# Tuning a nanobody against an ABM domain-containing protein

The target is an ABM domain-containing protein from Erwiniaceae.

Target sequence: MLMVVVKMKVSSADYARFKPLLVDNAAASLMEEGCFCFDIGELQEASPGSHAFLLYEVYQDREAFERHLTSAHFLSFDRQTAAMLQHKAIAFYQQIGK

Starting nanobody, numbered sequentially along the chain: QVQLVETGGGLVQAGGSLRLSCAASGNTFGIVIMGWFRQAPGKQRELVAAILSRGSTRYADSVKGRFTISRDNTKGSVYLQMNSLKPEDTAVYYCAAAVWLGDNDLKWYWGRGTQVTVSS

Modelled complex:
């Protein structure tokens, strides 16, 4: 299985709009055939004026992740949040244990 | 850092064919997905067809059997052959690419679109 870790930061000004968009995208992503996990967390000790999020996603394989990237819910989320992001990083891990 | 330019749009009668072309330039080394999206007046942008990184294809149900996506990896070009066109295919067609931006960032890039109009 493919594990995907995403880190994102937004300003406090964007936080109220960003958070429900992230939650909605996570819920829609779990309906995808090849998406097995889409956990979202918020950093508890955020820097002043900034909010950080961690996404932990699990897909059957790279093709399932690429199908996610072409989905309407992901493209809507990406379009609406692109200008809010102060930082975004994606890391891929091959699952070697549970 | 990727530019996408669409060509091949235009006016065509129902039942006709068009072939759209998209040329990618700039830092094309990181392209992982290429595809076509469309937006009709009053509707949201929707996927038409995509080629994934390992060559598998995706199609919208409304175009399966009529449209064929292909890619020339040596030129970084993607094509959409559209056959048996219907008035409901009328839309602006956008070329798009998901691009790896070094470290661990993926971004969608969009062309400015080409109009396809299918008259009855």
């Amino acid at each position: 299985m493919l594990m995907v870790v995403v880190k994102m930061k937004v300003s406090s000004a964007d936080y109220a709009r960003f958070k429900p968009l992230l939650v909605d995208n996570a819920a829609a992503s779990l309906m995808e055939e090849g998406c097995f996990c889409f956990d979202i967390g918020e950093l508890q000790e955020a820097s002043p004026g900034s909010h950080a999020f961690l996404l932990y996603e699990v897909y059957q394989d790279r093709e399932a992740f690429e199908r996610h990237l072409t989905s309407a819910h992901f493209l809507s989320f990406d379009r609406q949040t692109a200008a809010m992001l102060q930082h975004k990083a994606i890391a891929f891990y091959q699952q070697i244990g549970k | 850092q990727v530019q996408l330019v669409e060509t091949g749009g235009g006016l065509v009668q129902a039942g006709g064919s068009l072939r759209l072309s998209c040329a990618a330039s700039g830092n094309t080394f990181g392209i992982v997905i290429m595809g076509w999206f469309r937006q009709a007046p009053g509707k949201q942008r929707e996927l038409v067809a995509a080629i994934l990184s390992r060559g598998s294809t995706r199609y919208a149900d409304s175009v399966k059997g009529r449209f064929t996506i292909s890619r020339d990896n040596t030129k970084g070009s993607v094509y959409l052959q559209m056959n048996s066109l219907k008035p409901e295919d009328t839309a602006v067609y956008y070329c798009a690419a998901a691009v790896w931006l070094g470290d661990n960032d993926l971004k969608w890039y969009w062309g400015r679109g080409t109009q396809v109009t299918v008259s009855s």

All structures and outcomes here are computed rather than measured, with each verdict on binding drawn from a predicted interface.

## CDR1 and CDR2 at the target helix

What happens with I33D in CDR1 of the nanobody?

Result: The mutant is predicted to bind far more weakly than the starting design. I33 rests against E66, L69 and T70 on a target helix. With aspartate there is no reliable pose to inspect, but a negative charge probably suits neither the greasy L69 nor the acidic E66.

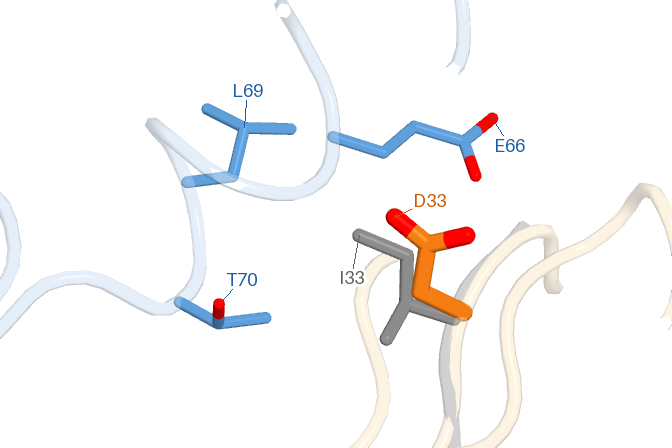
I33D overlaid on the earlier pose near target E66, L69 and T70, with the old side chain gray, the new one orange and target residues blue. Throughout, dashed lines are the polar contacts of just the one model drawn; a bond that most other predictions lack is treated as absent in the text.

How does S53Y/S56V in CDR2 fare?

Result: It ranks far worse. S53 hydrogen-bonds to target E66 through both side chain and backbone, while S56 bonds to target E63. The mutant cannot be placed with confidence. Small hydroxyl groups may suit these glutamates better than bulkier replacements, though neither mutation can be blamed individually.

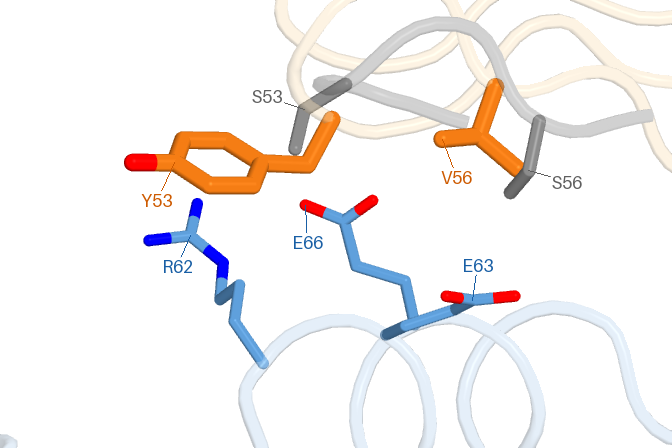
S53Y/S56V beside target R62, E63 and E66.

## The loops along the strand and helix

What does N104D do in CDR3?

Result: Predicted affinity rises, and N104D becomes the running best. Both asparagine and aspartate form a backbone-to-backbone hydrogen bond with I90 on a target strand, and aspartate also touches target A89. The side chains are nearly the same shape, so the gain may reflect a slightly closer fit or the added charge.

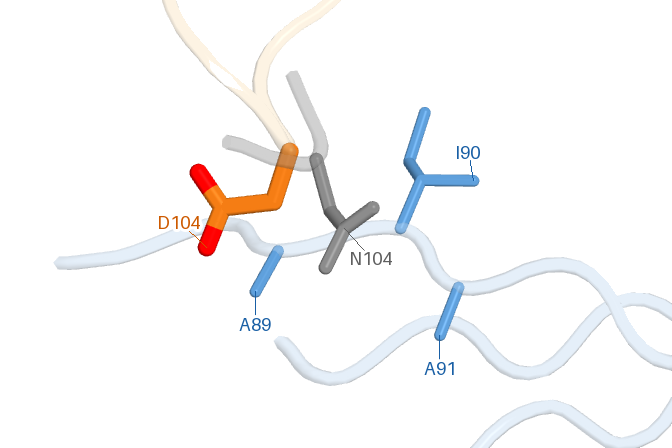
N104D next to target A89, I90 and A91.

What about L52Y/D104L, spanning CDR2 and CDR3?

Result: The predicted effect is roughly neutral, so neither mutation is kept. L52 lies against target E63 and E66, whereas tyrosine reaches E66, R67 and T70. It hydrogen-bonds to T70 while the binder's R58 loses its own bond there. L104 gives up target A89 but keeps the bond to I90, which needs only backbone atoms. Gains and losses may cancel.

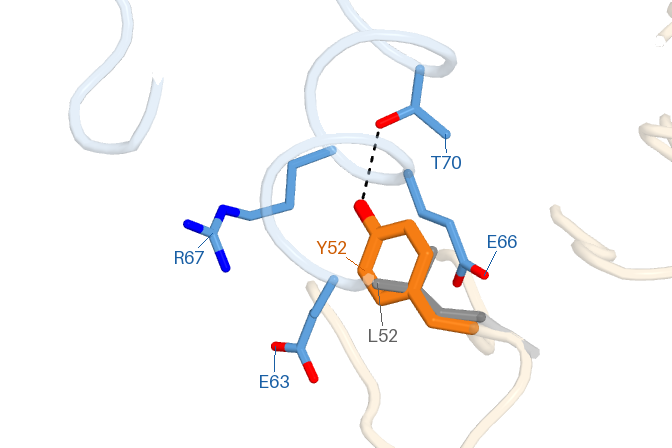
L52Y among target E63, E66, R67 and T70.

How does A98V in CDR3 compare?

Result: This mutant is predicted to bind more tightly and becomes the running best, carrying N104D with it. Alanine has no consistent target contact, and valine only grazes target L69. Elsewhere, the binder's framework Q44 gains a hydrogen bond to target R79 and its L47 meets target T70, while D104 loses its strand contacts. The benefit may come from reseating the whole nanobody.

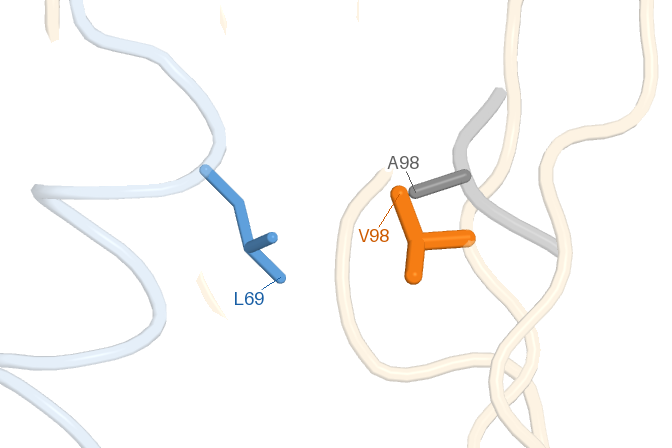
A98V near target L69.

## Position 54 in CDR2

What is the effect of R54N?

Result: Predicted affinity falls sharply. Arginine only brushes target E63, whereas asparagine sits against it and forms a hydrogen bond. The contacts alone do not explain the loss. One possibility is that arginine's positive charge attracts this acidic patch without needing close contact.

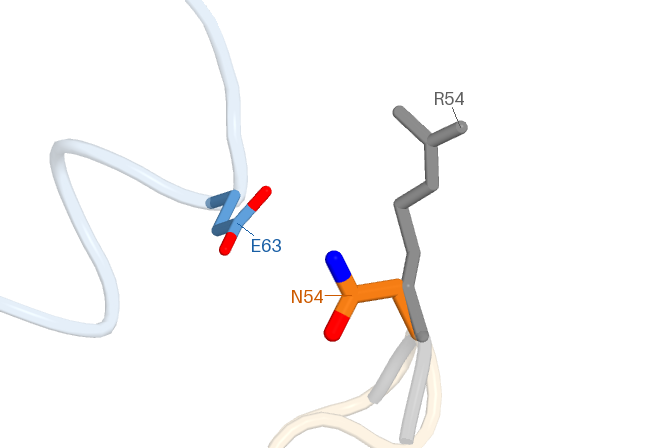
R54N beside target E63.

And R54A?

Result: This mutant also ranks far worse. Alanine trades the light touch on target E63 for one on E66. Among other shifts, the binder's D103 loses a backbone hydrogen bond to target F92, and its L47 leaves T70. Both replacements remove the positive charge, which fits the electrostatic explanation, although arginine could also support the loop's shape.

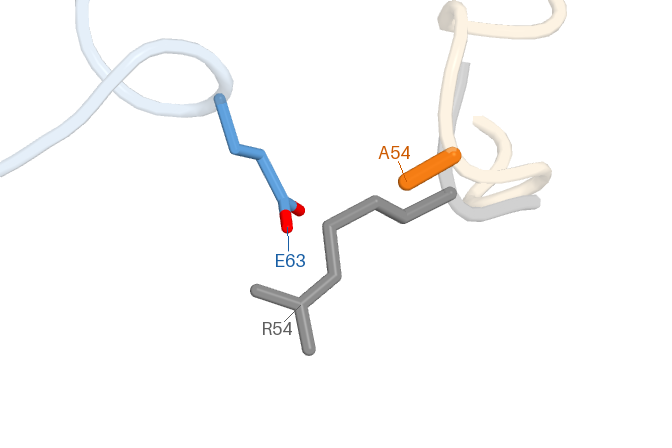
R54A with target E63.

## CDR3 and the neighbouring loops

What follows from V32I/W100M in CDR1 and CDR3?

Result: The pair is expected to reduce affinity greatly. Isoleucine adds a faint contact with target L69 to valine's faint ones with R62 and E66. W100 covers target L2, R62, F65 and F92, but methionine retains only R62 and F92. Losing the broad aromatic ring is a plausible cause, though the mutations are not separated.

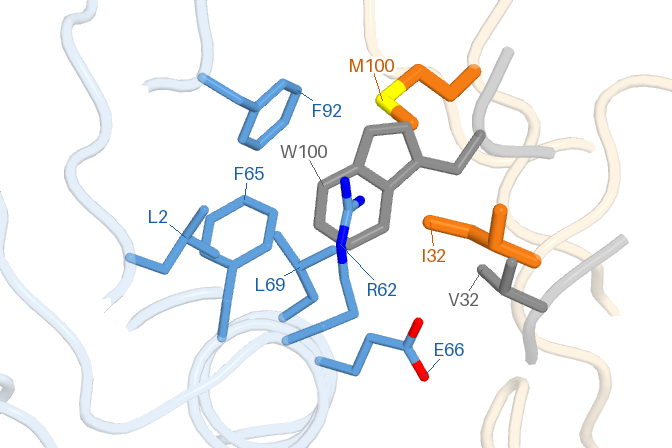
V32I/W100M around target L2, R62, F65, E66, L69 and F92.

Does L101G in CDR3 make a difference?

Result: Predicted affinity is essentially unchanged, and the running best stands. Neither leucine nor glycine stays in contact with the target, so this side chain seems to contribute little to the interface.

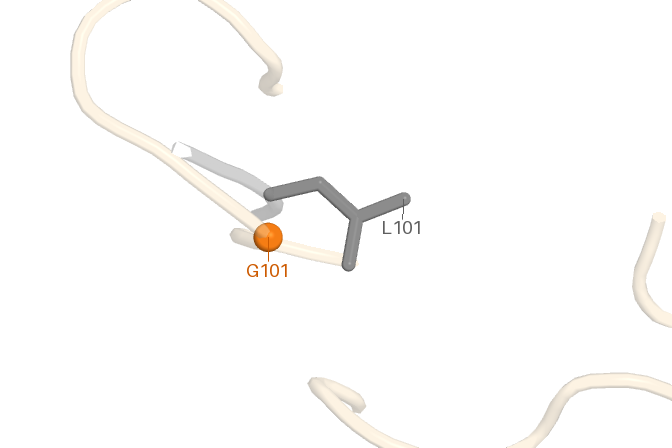
L101G, with no target residue near enough to show.

How does A50H/R54T in CDR2 turn out?

Result: The predicted effect is strongly negative. In the running best, A50 just reaches target T70 and R54 just reaches E63, but the mutant gives no trustworthy pose. Histidine might crowd the helix. Still, replacing R54 is costly even on its own, so A50H need not be responsible.

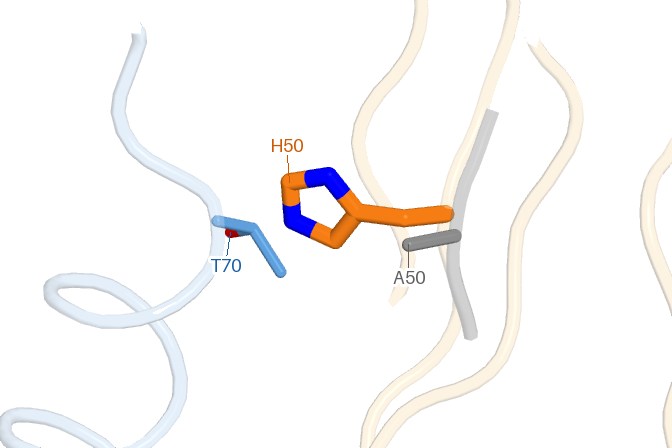
A50H near target T70.

What about D103S/L106D in CDR3?

Result: It is predicted to bind much more weakly. D103's backbone bond to target F92 gives way to a glancing contact between serine and I90. L106 nestles against target F65, L69 and F92. Aspartate keeps L69, meets I90 and forms a salt bridge with K88, but leaves both aromatic rings. The salt bridge apparently cannot make up for the combined losses.

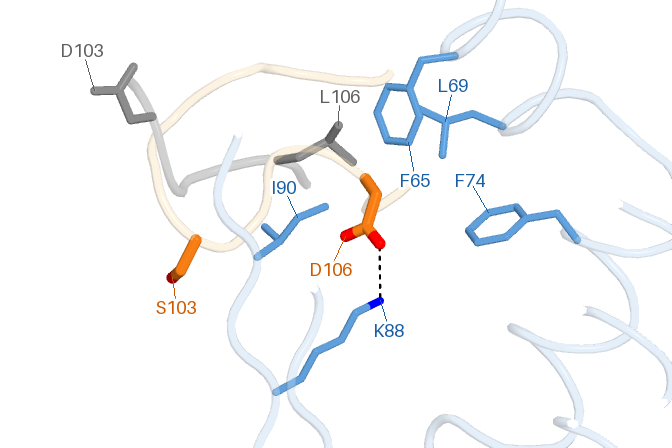
D103S/L106D near target F65, L69, F74, K88 and I90, with the old binder overlaid on the new pose.

Where does V32I/V98L, in CDR1 and CDR3, land?

Result: It ranks worse. I32 only skims target R62, while L98 presses on target L69 more fully than valine does. However, the binder's I33 loses L69 and its Q44 loses R79, even as D104 regains the strand. The larger leucine may displace I33, though V32I could also contribute.

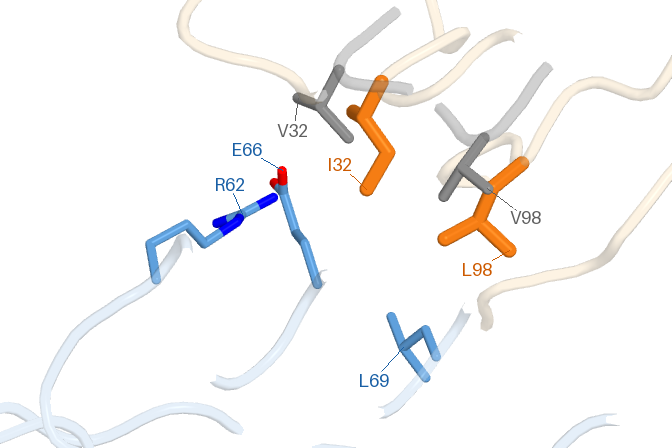
V32I/V98L by target R62, E66 and L69.

## Position 32 in CDR1

What happens with V32W/S56A, in CDR1 and CDR2?

Result: The pair is expected to enhance affinity and joins A98V and N104D in the running best. Where valine hardly reaches target R62 and E66, tryptophan lies against both, along with F65 and F92, spanning helix and strand. The binder's W100 releases R62 and F65, D104 returns to the strand, and W108 gains a hydrogen bond to the backbone of target L69. A56 loses serine's bond to target E63. The large ring looks like the useful change, but this mutant alone cannot establish that.

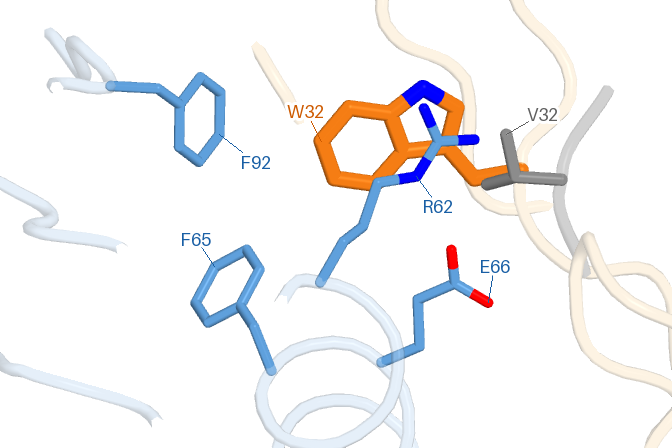
V32W against target R62, F65, E66 and F92.

What does W32Q do?

Result: Predicted affinity falls steeply. Glutamine keeps only target R62 from tryptophan's contacts. The binder's W100 and L106 pick up target F65, but D104 and W108 lose their hydrogen bonds to the target backbone. A flexible polar side chain seems a poor substitute for a flat ring beside phenylalanines.

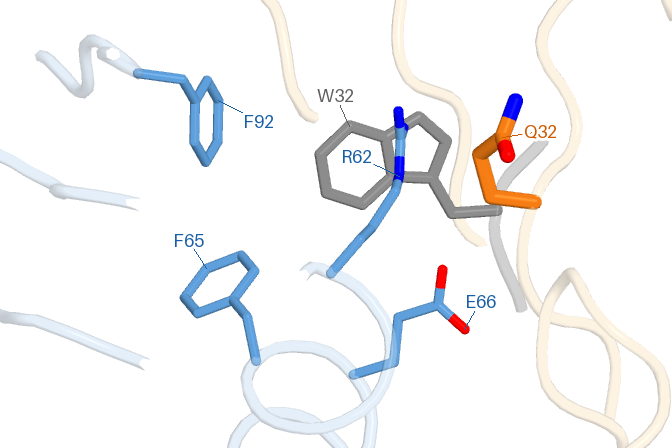
W32Q near target R62, F65, E66 and F92.

And W32V, which restores the starting residue?

Result: The mutant ranks far worse than the running best. Valine again only grazes target R62 and E66, and D104 loses its bond to target I90. Because A56 remains, this isolates tryptophan's contribution in the current design. Being hydrophobic appears insufficient here without the size to reach F65 and F92.

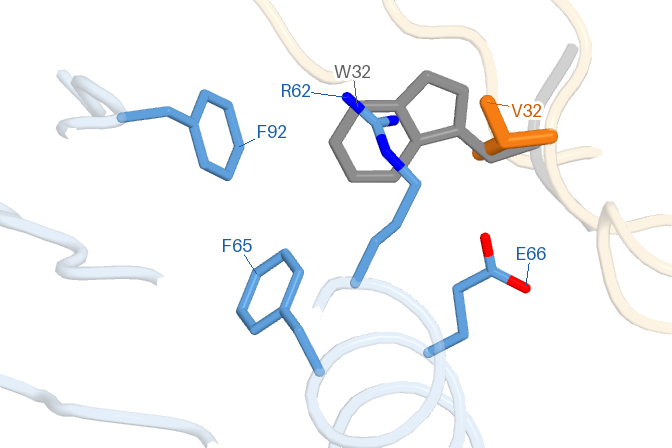
W32V facing target R62, F65, E66 and F92.

## Around the helix and its aromatic neighbours

How does L52P in CDR2 fare?

Result: The predicted effect is strongly negative. Proline still touches target E66 as leucine does, but the adjacent S53 loses its backbone hydrogen bond to E66. The binder's R54 also ends up near the like-charged target R62, and D104 loses its bond to I90. Since tyrosine is tolerated here alongside D104L, proline's constrained backbone is the likely problem.

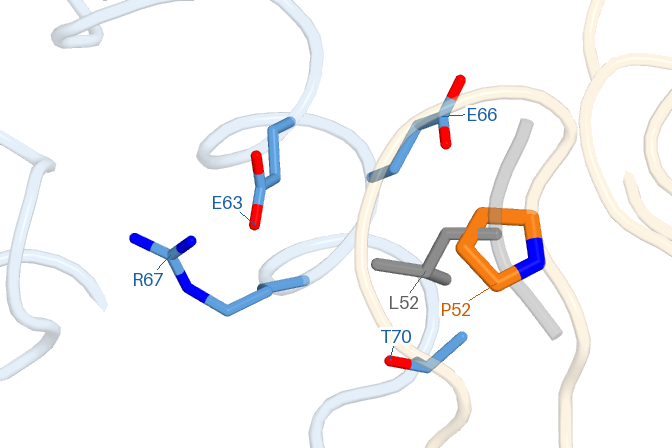
L52P near target E63, E66, R67 and T70.

What comes of W32I/R58G, in CDR1 and CDR2?

Result: This mutant is predicted to bind far more weakly. Isoleucine holds only target E66 from tryptophan's footprint. R58 lies along target R67 and hydrogen-bonds to its backbone and to T70, all of which glycine gives up. Replacing W32 is costly by itself, so R58's share is unknown.

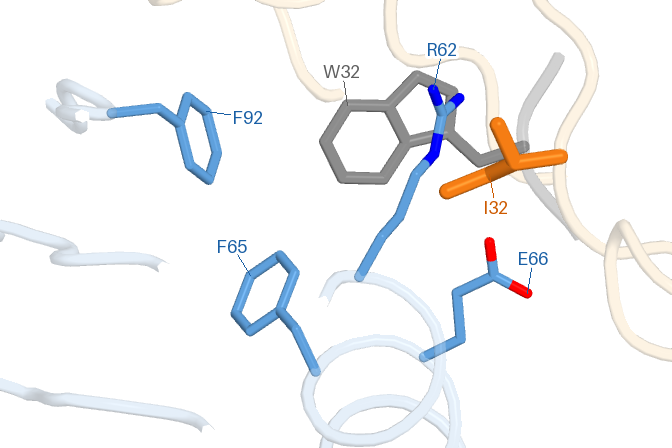
W32I beside target R62, F65, E66 and F92.

What does L106D in CDR3 do on its own?

Result: It is expected to reduce affinity greatly. Leucine rests on target L69 and F92, and with aspartate no dependable pose emerges. D103 is intact this time, so the loss traces to position 106, probably because a charge suits this hydrophobic patch poorly.

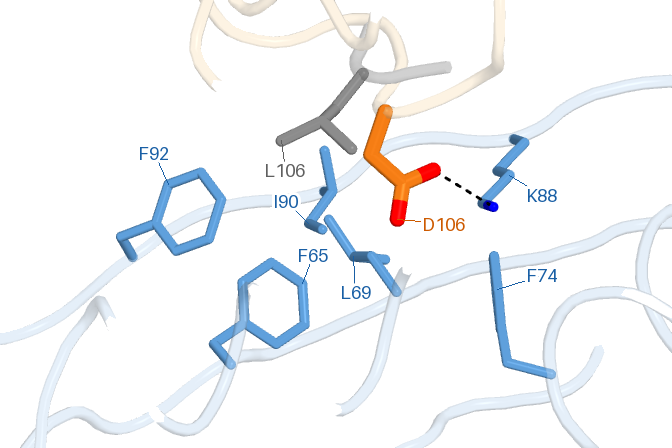
L106D among target F65, L69, F74, K88, I90 and F92.

## The whole interface

The best design overall carries V32W/S56A/A98V/N104D. It ranks far better than the start, and its interface is predicted with confidence.

Final sequence: QVQLVETGGGLVQAGGSLRLSCAASGNTFGIWIMGWFRQAPGKQRELVAAILSRGATRYADSVKGRFTISRDNTKGSVYLQMNSLKPEDTAVYYCAAVVWLGDDDLKWYWGRGTQVTVSS

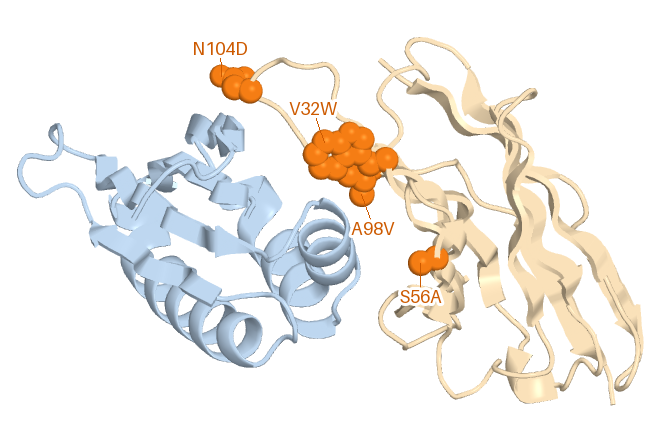
The final complex, with the target pale blue, the binder pale orange and side chains that differ from the start as orange spheres.

The predictions favor hydrophobic cover over target F65, L69 and F92. On the binder, that means a large aromatic at 32, with tryptophan the best tried, plus isoleucine at 33 and leucine at 106. W100 adds cover on target I90 and F92, and the binder's F37 and W108 meet target L75. Valine is favored over alanine at 98.

Polar contacts surround this core in the model. The binder's S53 bonds to target R62 and E66, R58 to R67 and T70, Q44 to R79, and W108 to the backbone of L69. Position 104 pairs with target I90 through its backbone, with aspartate preferred to asparagine. Arginine is favored at 54 despite its scant contact, while 101 tolerates glycine.

The predictions argue against aspartate at 33 or 106, proline at 52, smaller residues at 32 and replacing R54. They also caution against trusting a new hydrogen bond or salt bridge alone, since either can appear in a mutant whose predicted affinity falls.